Reading a minibinder's interface with ribonuclease VapC

The starting design is a helical minibinder of 64 residues that lays its second and third helices against ribonuclease VapC from Hyphomicrobiales. All structures and binding effects here are computed, so they are plausible estimates rather than measurements.

Target sequence: MVIDTSAVVAILRSEPEAPRLERALVSDPIRLIPATCVLEARMVLVSRRGEHALAEIDLWLRKIEADIIPVDSELVDLATQGWLTYGKGHHPAPMNFADCLSYALAKRADEPLLFVGKDFSQTDIEAA

Starting binder: MEDEIDAYERAIEEEVPQGSPEVFEGIKKRFRDLFLRADSAGKRRLRRLWKRFLRLRAEVLARR

Computed backbone of the complex, before any changes:
């Protein structure tokens, strides 16, 4: 599976969705996360809980053995295509910068995406 | 790609039982490369090999 920022934040903040997300993680030993989603999750959690959250995120990523995927030109091309398809509509809120890279990694890996909310609900990505 | 997955399987079986943290990290990096390039059949096989790696690694770490 590919892990979006929204799933990381929901788990580490113990949001109502956390038990469902944790069950999905247990069911799949292969866990990919875009490097940009790690940064976004850090920014969100530090803003809410202070700098001690950095160590908590790092320990959690090691515990689940998440593979942090660097941004390369192939991922950028896929993110651009996703943005042109799902980020340009004038009715729904467009995918943000990190969403496009979560989308792109899920497309590249041919893997379902683990997320919370509706940012990916109008896309062709399978929910984990 | 089948030949690469065959070689990866042999590496898991031969290297992991005697492995170090460096061997385990090498097996993880090779998995990433193969998994991102494999088709659906290759991905299913690589998922089985990954579970085997995790089990073998756990057994090695438990003996230390």
């Amino acid at each position: 599976m590919v892990i979006d920022t929204s799933a990381v934040v929901a788990i580490l903040r113990s949001e109502p969705e956390a038990p469902r997300l944790e069950r999905a993680l247990v069911s799949d030993p292969i866990r990919l996360i875009p490097a940009t989603c790690v940064l976004e999750a850090r920014m969100v959690l530090v803003s809410r809980r202070g700098e001690h959250a950095l160590a908590e995120i790092d320990l959690w990523l090691r515990k689940i053995e998440a593979d942090i995927i660097p941004v390369d030109s192939e991922l950028v091309d896929l993110a651009t295509q996703g943005w042109l398809t799902y980020g340009k509509g004038h009715h729904p809120a467009p995918m943000n910068f990190a969403d496009c890279l979560s989308y792109a990694l899920a497309k590249r890996a041919d893997e379902p995406l683990l997320f919370v909310g509706k940012d990916f609900s109008q896309t062709d990505i399978e929910a984990a | 790609m089948e030949d690469e997955i065959d070689a990866y399987e042999r590496a898991i079986e031969e290297e992991v039982p005697q492995g170090s943290p460096e061997v385990f990290e090498g097996i993880k990096k090779r998995f990433r490369d193969l998994f991102l390039r494999a088709d659906s059949a290759g991905k299913r096989r690589l998922r089985r090999l990954w579970k085997r790696f995790l089990r073998l690694r756990a057994e090695v770490l438990a003996r230390r």

On binder helix 2, Phe31 and Phe35 rest against target Ile30, Leu36 meets target Ala109, and Lys28 and Arg32 form salt bridges with target Glu65 and Asp67, respectively. On helix 3, Lys43 hydrogen-bonds to the backbone of target Ala109, Trp50 and Lys51 lie against target Pro29, and Arg47 and Arg57 pair with acidic target residues.

Each step edits the parent sequence, meaning the best binder so far.

Step 1. If Phe35Leu is made in helix 2, does binding suffer?

Result: No, predicted binding improves, and Leu35 joins the parent sequence. Phenylalanine lies against target Ile30 and Glu111, whereas leucine only grazes target Leu32 and Ala109. Binder Leu36 and Lys43 gain contacts with target Arg108, although binder Arg47 loses its salt bridge to target Asp28. The smaller side chain may let its neighbours settle against the target helix.

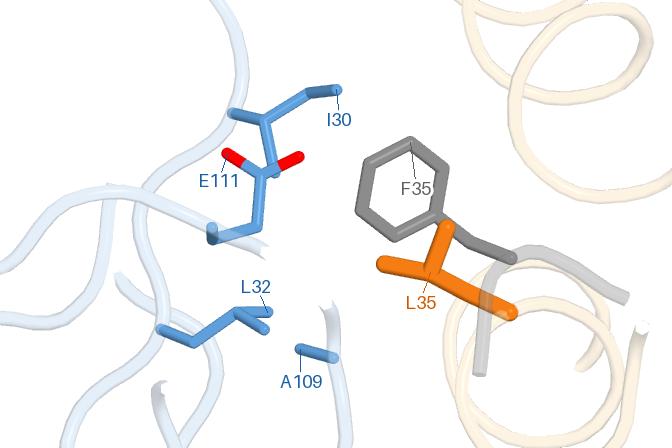
Phe35Leu, with the old side chain gray, the new one orange, and target Ile30, Leu32, Ala109 and Glu111 blue. Dashes in these pictures mark polar contacts in a single prediction; only those that persist from model to model count as bonds in the text.

Step 2. Is Arg32Val, in helix 2, a cause for worry?

Result: No, it is expected to enhance binding, and it is kept. Valine still touches target Asp67 but gives up arginine's salt bridge there, along with a hydrogen bond to the target's Ile68 backbone and contact with its Ile69. These losses do not explain the improvement.

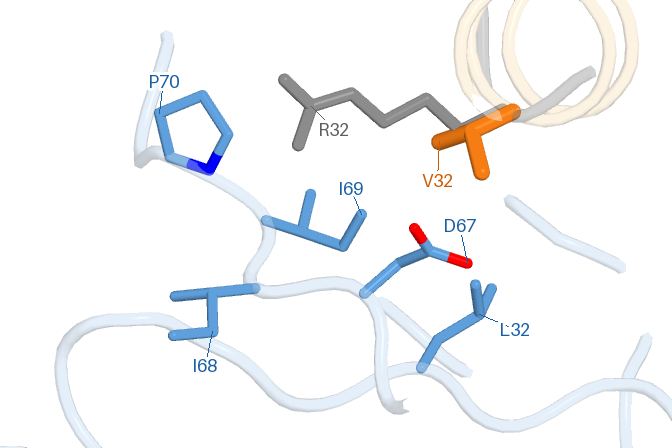
Arg32Val beside target Leu32, Asp67, Ile68, Ile69 and Pro70.

Step 3. Does Arg47Pro, in helix 3, raise affinity above that of the parent sequence?

Result: No, predicted affinity is greatly diminished. Arginine touches target Ile30, hydrogen-bonds to the backbone of target Ala109 and Asp110, and pairs with target Glu111. With proline, the binder cannot be placed reliably. Proline offers none of that polar bonding and, lacking a backbone amide hydrogen, probably disturbs the helix too.

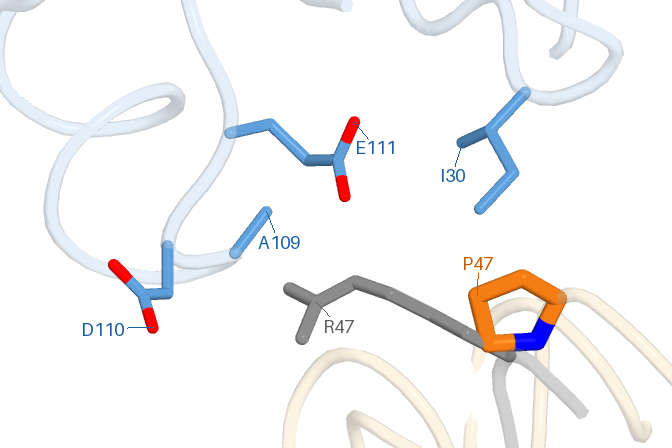
Arg47Pro with target Ile30, Ala109, Asp110 and Glu111.

Step 4. True or false: Lys28Arg, in helix 2, strengthens binding?

Result: False; modelled binding is essentially unchanged, so lysine stays. In this parent sequence, lysine only brushes target Glu65 and Asp67. Arginine sits closer to both and forms a salt bridge with Asp67, but the added contact brings no clear benefit.

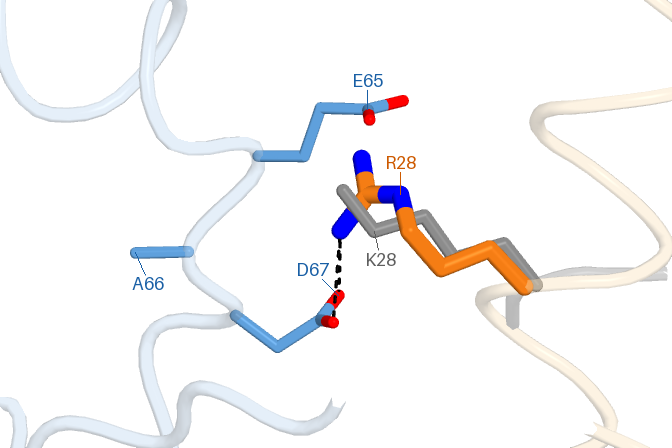
Lys28Arg near target Glu65, Ala66 and Asp67.

Step 5. Does Lys43Arg, in helix 3, improve binding?

Result: No, it makes predicted binding far worse. Lysine hydrogen-bonds to the backbone of target Arg108 and lies along target Ala109 and Asp110. Arginine gains a salt bridge to Asp110 but loses the other interactions. Backbone carbonyls at the end of a helix can make a good seat for lysine's amino group, and arginine's broader tip may not fit this one.

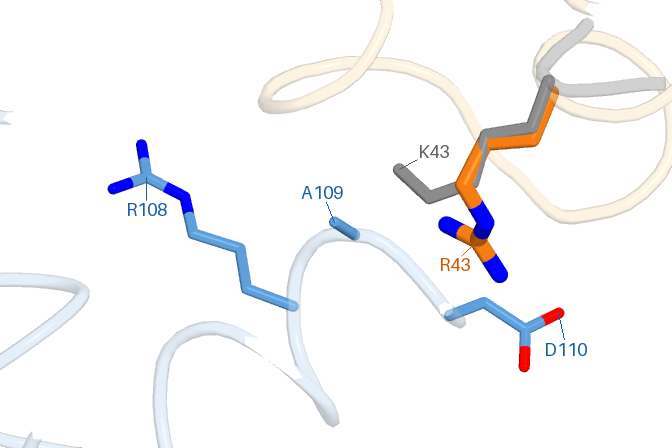
Lys43Arg beside target Arg108, Ala109 and Asp110.

Step 6. If Trp50Tyr is made in helix 3, does binding suffer?

Result: No, computed binding improves, and Tyr50 is carried forward. Tryptophan touches target Pro29 and Ile30 and hydrogen-bonds to the Pro29 backbone. Tyrosine keeps only the Ile30 contact, while binder Val32 now reaches target Leu32. A smaller ring may let the binder sit more comfortably.

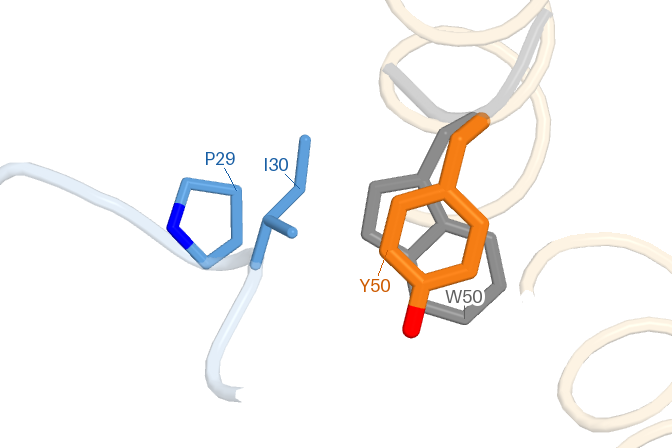
Trp50Tyr with target Pro29 and Ile30.

Step 7. Should Lys43Val raise concern about binding?

Result: Yes, binding is predicted to worsen sharply. Valine touches target Ala109 but loses the backbone bond to target Arg108 and the contact with target Asp110. Binder Leu36 and Arg47 also lose interactions with Ala109. A short, nonpolar side chain apparently cannot replace lysine's reach and polar tip.

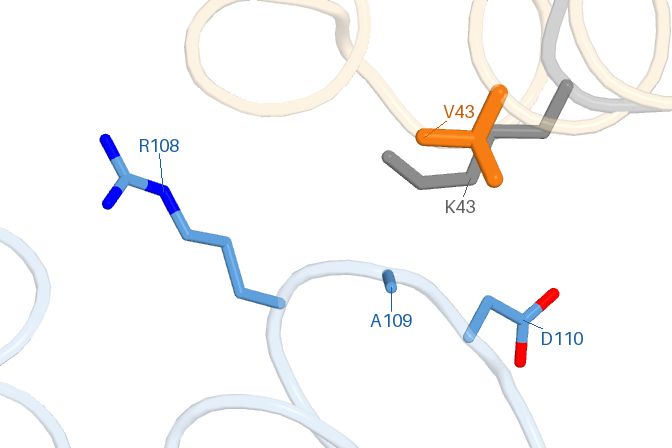
Lys43Val near target Arg108, Ala109 and Asp110.

Step 8. Does the Lys43Tyr variant show higher affinity than the parent sequence?

Result: No, its modelled affinity is much lower. Tyrosine meets target Ala109 and hydrogen-bonds to target Glu111, but the bond to target Arg108 is gone. The binder shifts, moving its Leu36 from target Arg108 and Ala109 to target Pro70, perhaps to accommodate the ring.

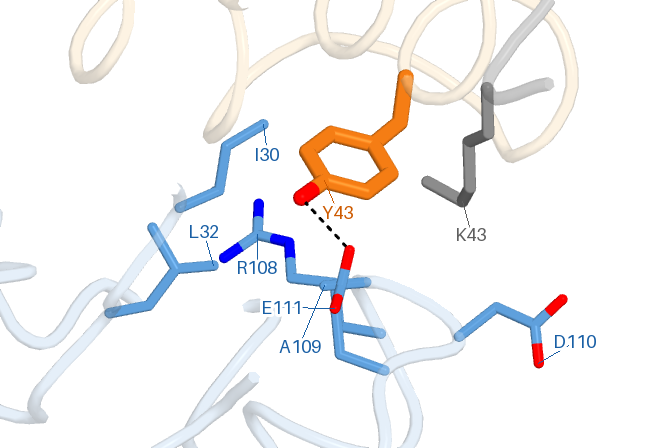
Lys43Tyr with target Ile30, Leu32 and Arg108 through Glu111.

Step 9. True or false: Leu36Gln, in helix 2, strengthens binding?

Result: False; predicted binding gets weaker. Leucine nestles against target Arg108 and Ala109, and its backbone hydrogen-bonds to Arg108. Glutamine still touches and bonds to Arg108 but loses Ala109, suggesting that this patch prefers a nonpolar partner.

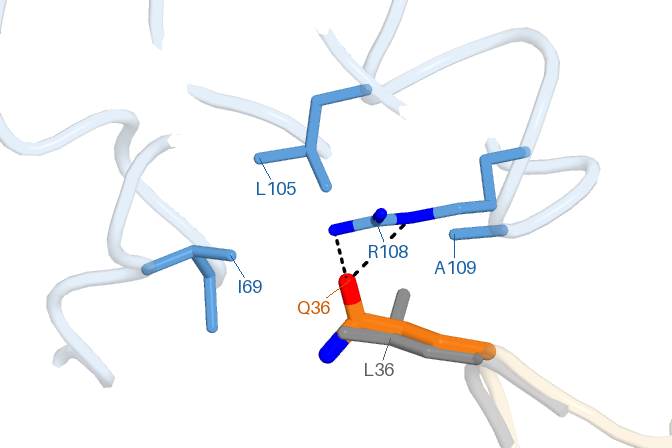
Leu36Gln beside target Ile69, Leu105, Arg108 and Ala109.

Step 10. Does Glu13Gln, in helix 1, improve binding?

Result: No, the computed effect is roughly neutral, and the edit is set aside. Neither side chain has a lasting contact with the target, which probably explains why removing the charge matters little.

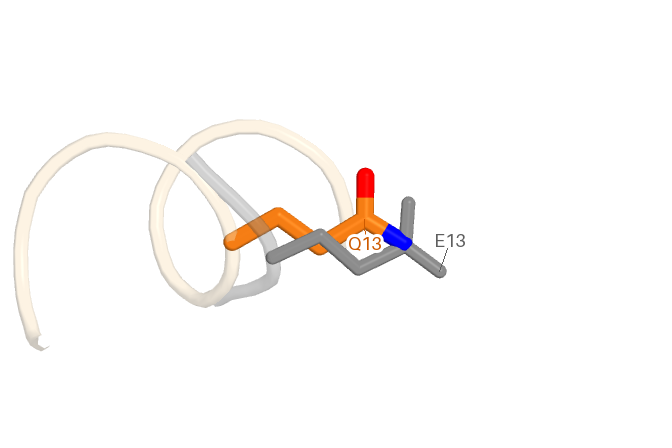
Glu13Gln, with no target residue close enough to draw.

Step 11. If Tyr50Phe is made, does binding suffer?

Result: No, it is predicted to hold steady, and tyrosine stays. Both rings rest on target Ile30, so the hydroxyl seems dispensable. The backbone of binder Leu36 loses its hydrogen bond to target Arg108 without evident cost.

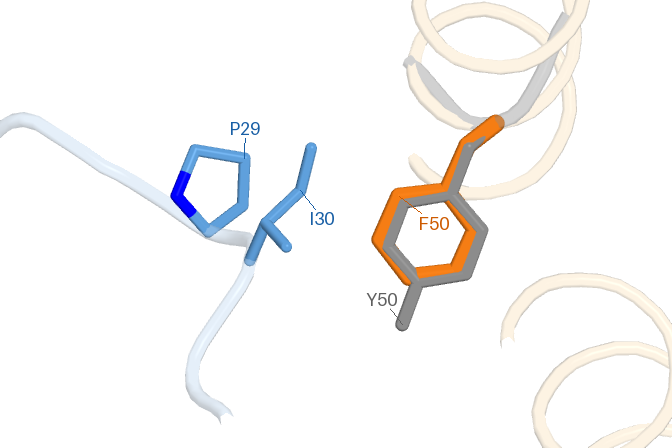
Tyr50Phe near target Pro29 and Ile30.

Step 12. Is there reason to worry about Arg47Tyr?

Result: Yes, binding is expected to worsen. Arginine's bonds to the target backbone and to target Glu111 disappear. The binder adopts a different pose, with tyrosine against target Leu105, Arg108 and Ala109. The ring's new contacts seem a poor exchange for that polar network.

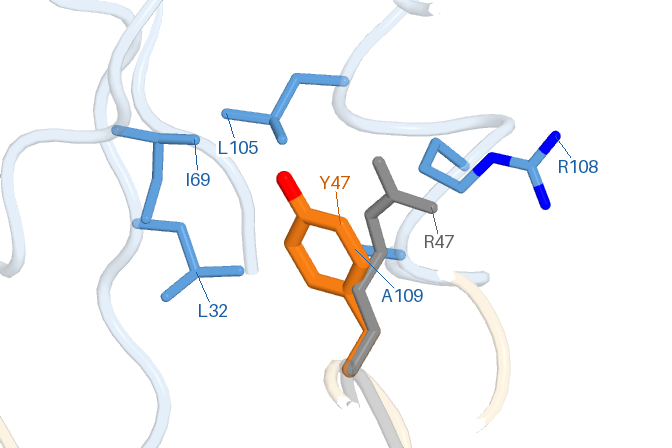
Arg47Tyr, with the old binder laid onto the new pose, beside target Leu32, Ile69, Leu105, Arg108 and Ala109.

Step 13. Does Lys28Tyr enhance affinity over the parent sequence?

Result: No, predicted affinity falls steeply. In the current parent sequence, lysine lies against target Glu65 and Asp67, bonding to the backbone of the first and forming a salt bridge with the second. Tyrosine keeps the backbone bond and touches Asp67, but it has no charge to pair with it, a likely reason for the drop.

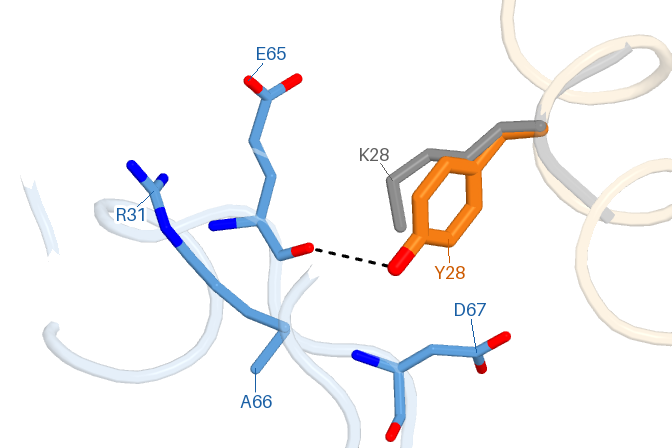
Lys28Tyr with target Arg31, Glu65, Ala66 and Asp67.

Step 14. True or false: Lys28Arg strengthens binding now that the binder carries Tyr50?

Result: False; computed binding is again about the same, and lysine remains. Arginine loses the backbone bond to target Glu65 but preserves the salt bridge with target Asp67. Set beside the tyrosine variant, this suggests that charge matters more here than the backbone bond.

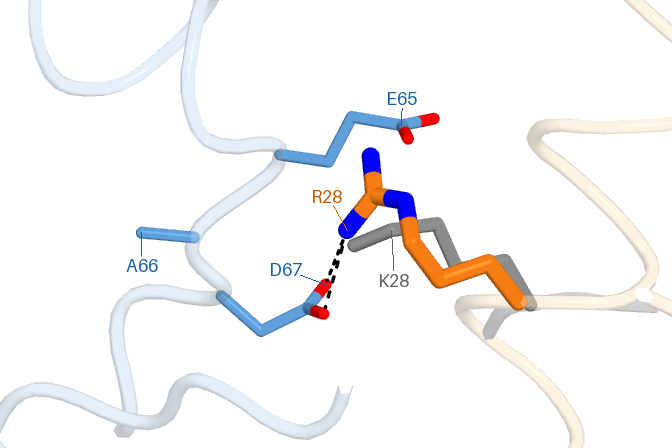
Lys28Arg beside target Glu65, Ala66 and Asp67.

Step 15. Does Lys51Arg, in helix 3, improve binding?

Result: No, it is roughly neutral in the prediction and is not kept. Lysine by now has no persistent target contact, while arginine reaches target Asp28. Salt bridges exposed to water often contribute little, which may be the case here.

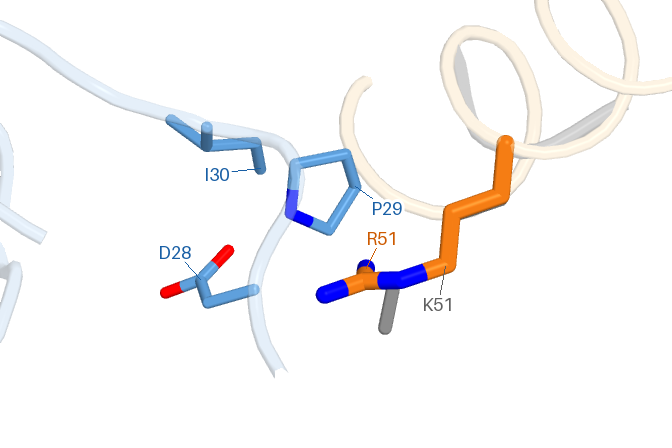
Lys51Arg near target Asp28, Pro29 and Ile30.

Step 16. If Lys43Glu is made, does binding suffer?

Result: Yes, modelled binding suffers badly. Glutamate cannot donate lysine's hydrogen bond to the backbone of target Arg108, and it brings a negative charge close to target Asp110. Repulsion probably compounds the loss.

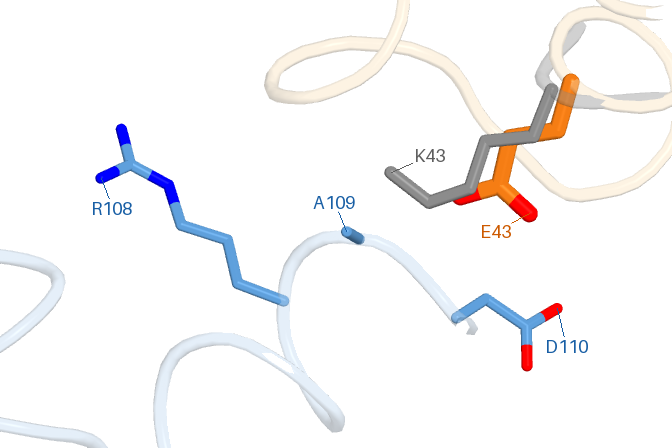
Lys43Glu with target Arg108, Ala109 and Asp110.

Step 17. Should Glu2Asp, in helix 1, be a concern?

Result: No, it is predicted to leave binding alone, and the parent sequence stands. The edit shortens an acidic side chain that does not steadily engage the target in either form.

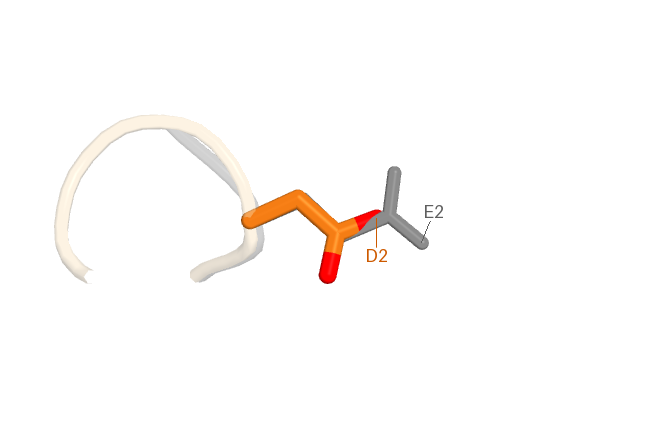
Glu2Asp, with no target residue near enough to show.

Step 18. Does the Lys43Phe variant bind more tightly than the parent sequence?

Result: No, computed affinity is far lower. The ring lies against target Ala109 and Glu111, and the binder shifts as it does with tyrosine, drawing its Leu36 off the target helix. Every replacement tried for Lys43 loses the backbone bond to target Arg108, which points to that bond as a shared cause.

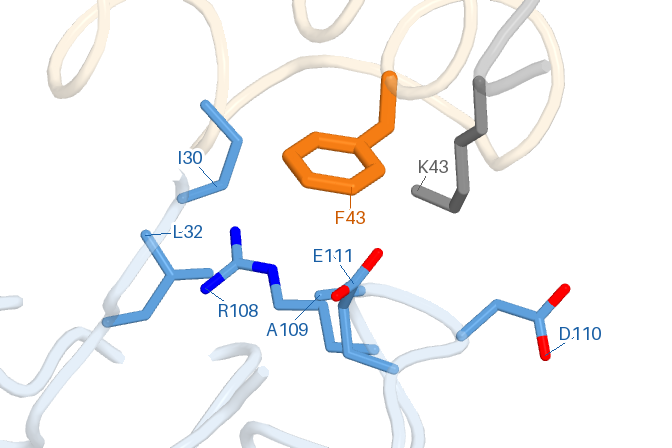
Lys43Phe with target Ile30, Leu32 and Arg108 through Glu111.

Step 19. True or false: Asp3Glu, in helix 1, strengthens binding?

Result: False; predicted binding is essentially unchanged, so aspartate stays. The charge is the same, and neither side chain holds a contact with the target.

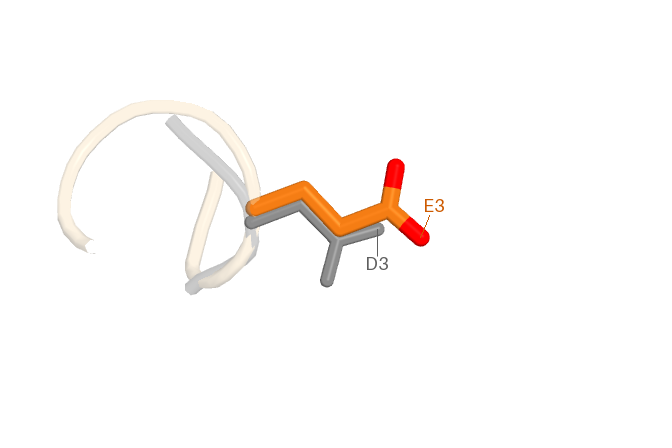
Asp3Glu, with no target residue within drawing range.

The best design overall carries Phe35Leu, Arg32Val and Trp50Tyr. It is predicted to bind far better than the start, and its interface is modelled with confidence.

Final binder: MEDEIDAYERAIEEEVPQGSPEVFEGIKKRFVDLLLRADSAGKRRLRRLYKRFLRLRAEVLARR

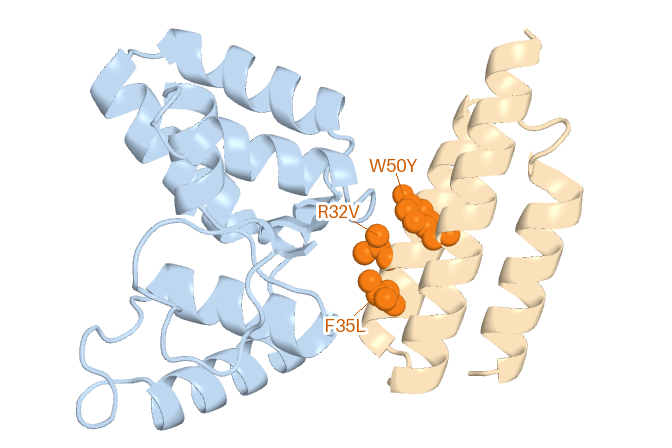
The final complex, with the target pale blue, the binder pale orange, and the side chains changed from the start as orange spheres.

Against this target, the predictions favor positive side chains in specific places. Binder position 43 calls for lysine, bonded to the backbone of target Arg108, and even arginine is a poor substitute. Position 47 favors arginine for target Ala109 through Glu111, and position 28 accepts lysine or arginine opposite target Asp67. Binder Phe31, Leu54 and Arg57 also meet the target, at Ile30, Pro29 and Glu65 respectively, though no edit tests them.

Around these, the predictions favor modestly sized, largely nonpolar side chains on the binder: valine at 32, leucine at 35 and 36, and tyrosine or phenylalanine at 50, against target Ile30. They argue against replacing Lys43, putting tyrosine at 28, putting proline or tyrosine at 47, or putting polar glutamine at 36. They also caution against counting on an added salt bridge, since none introduced by these edits improves predicted binding by itself.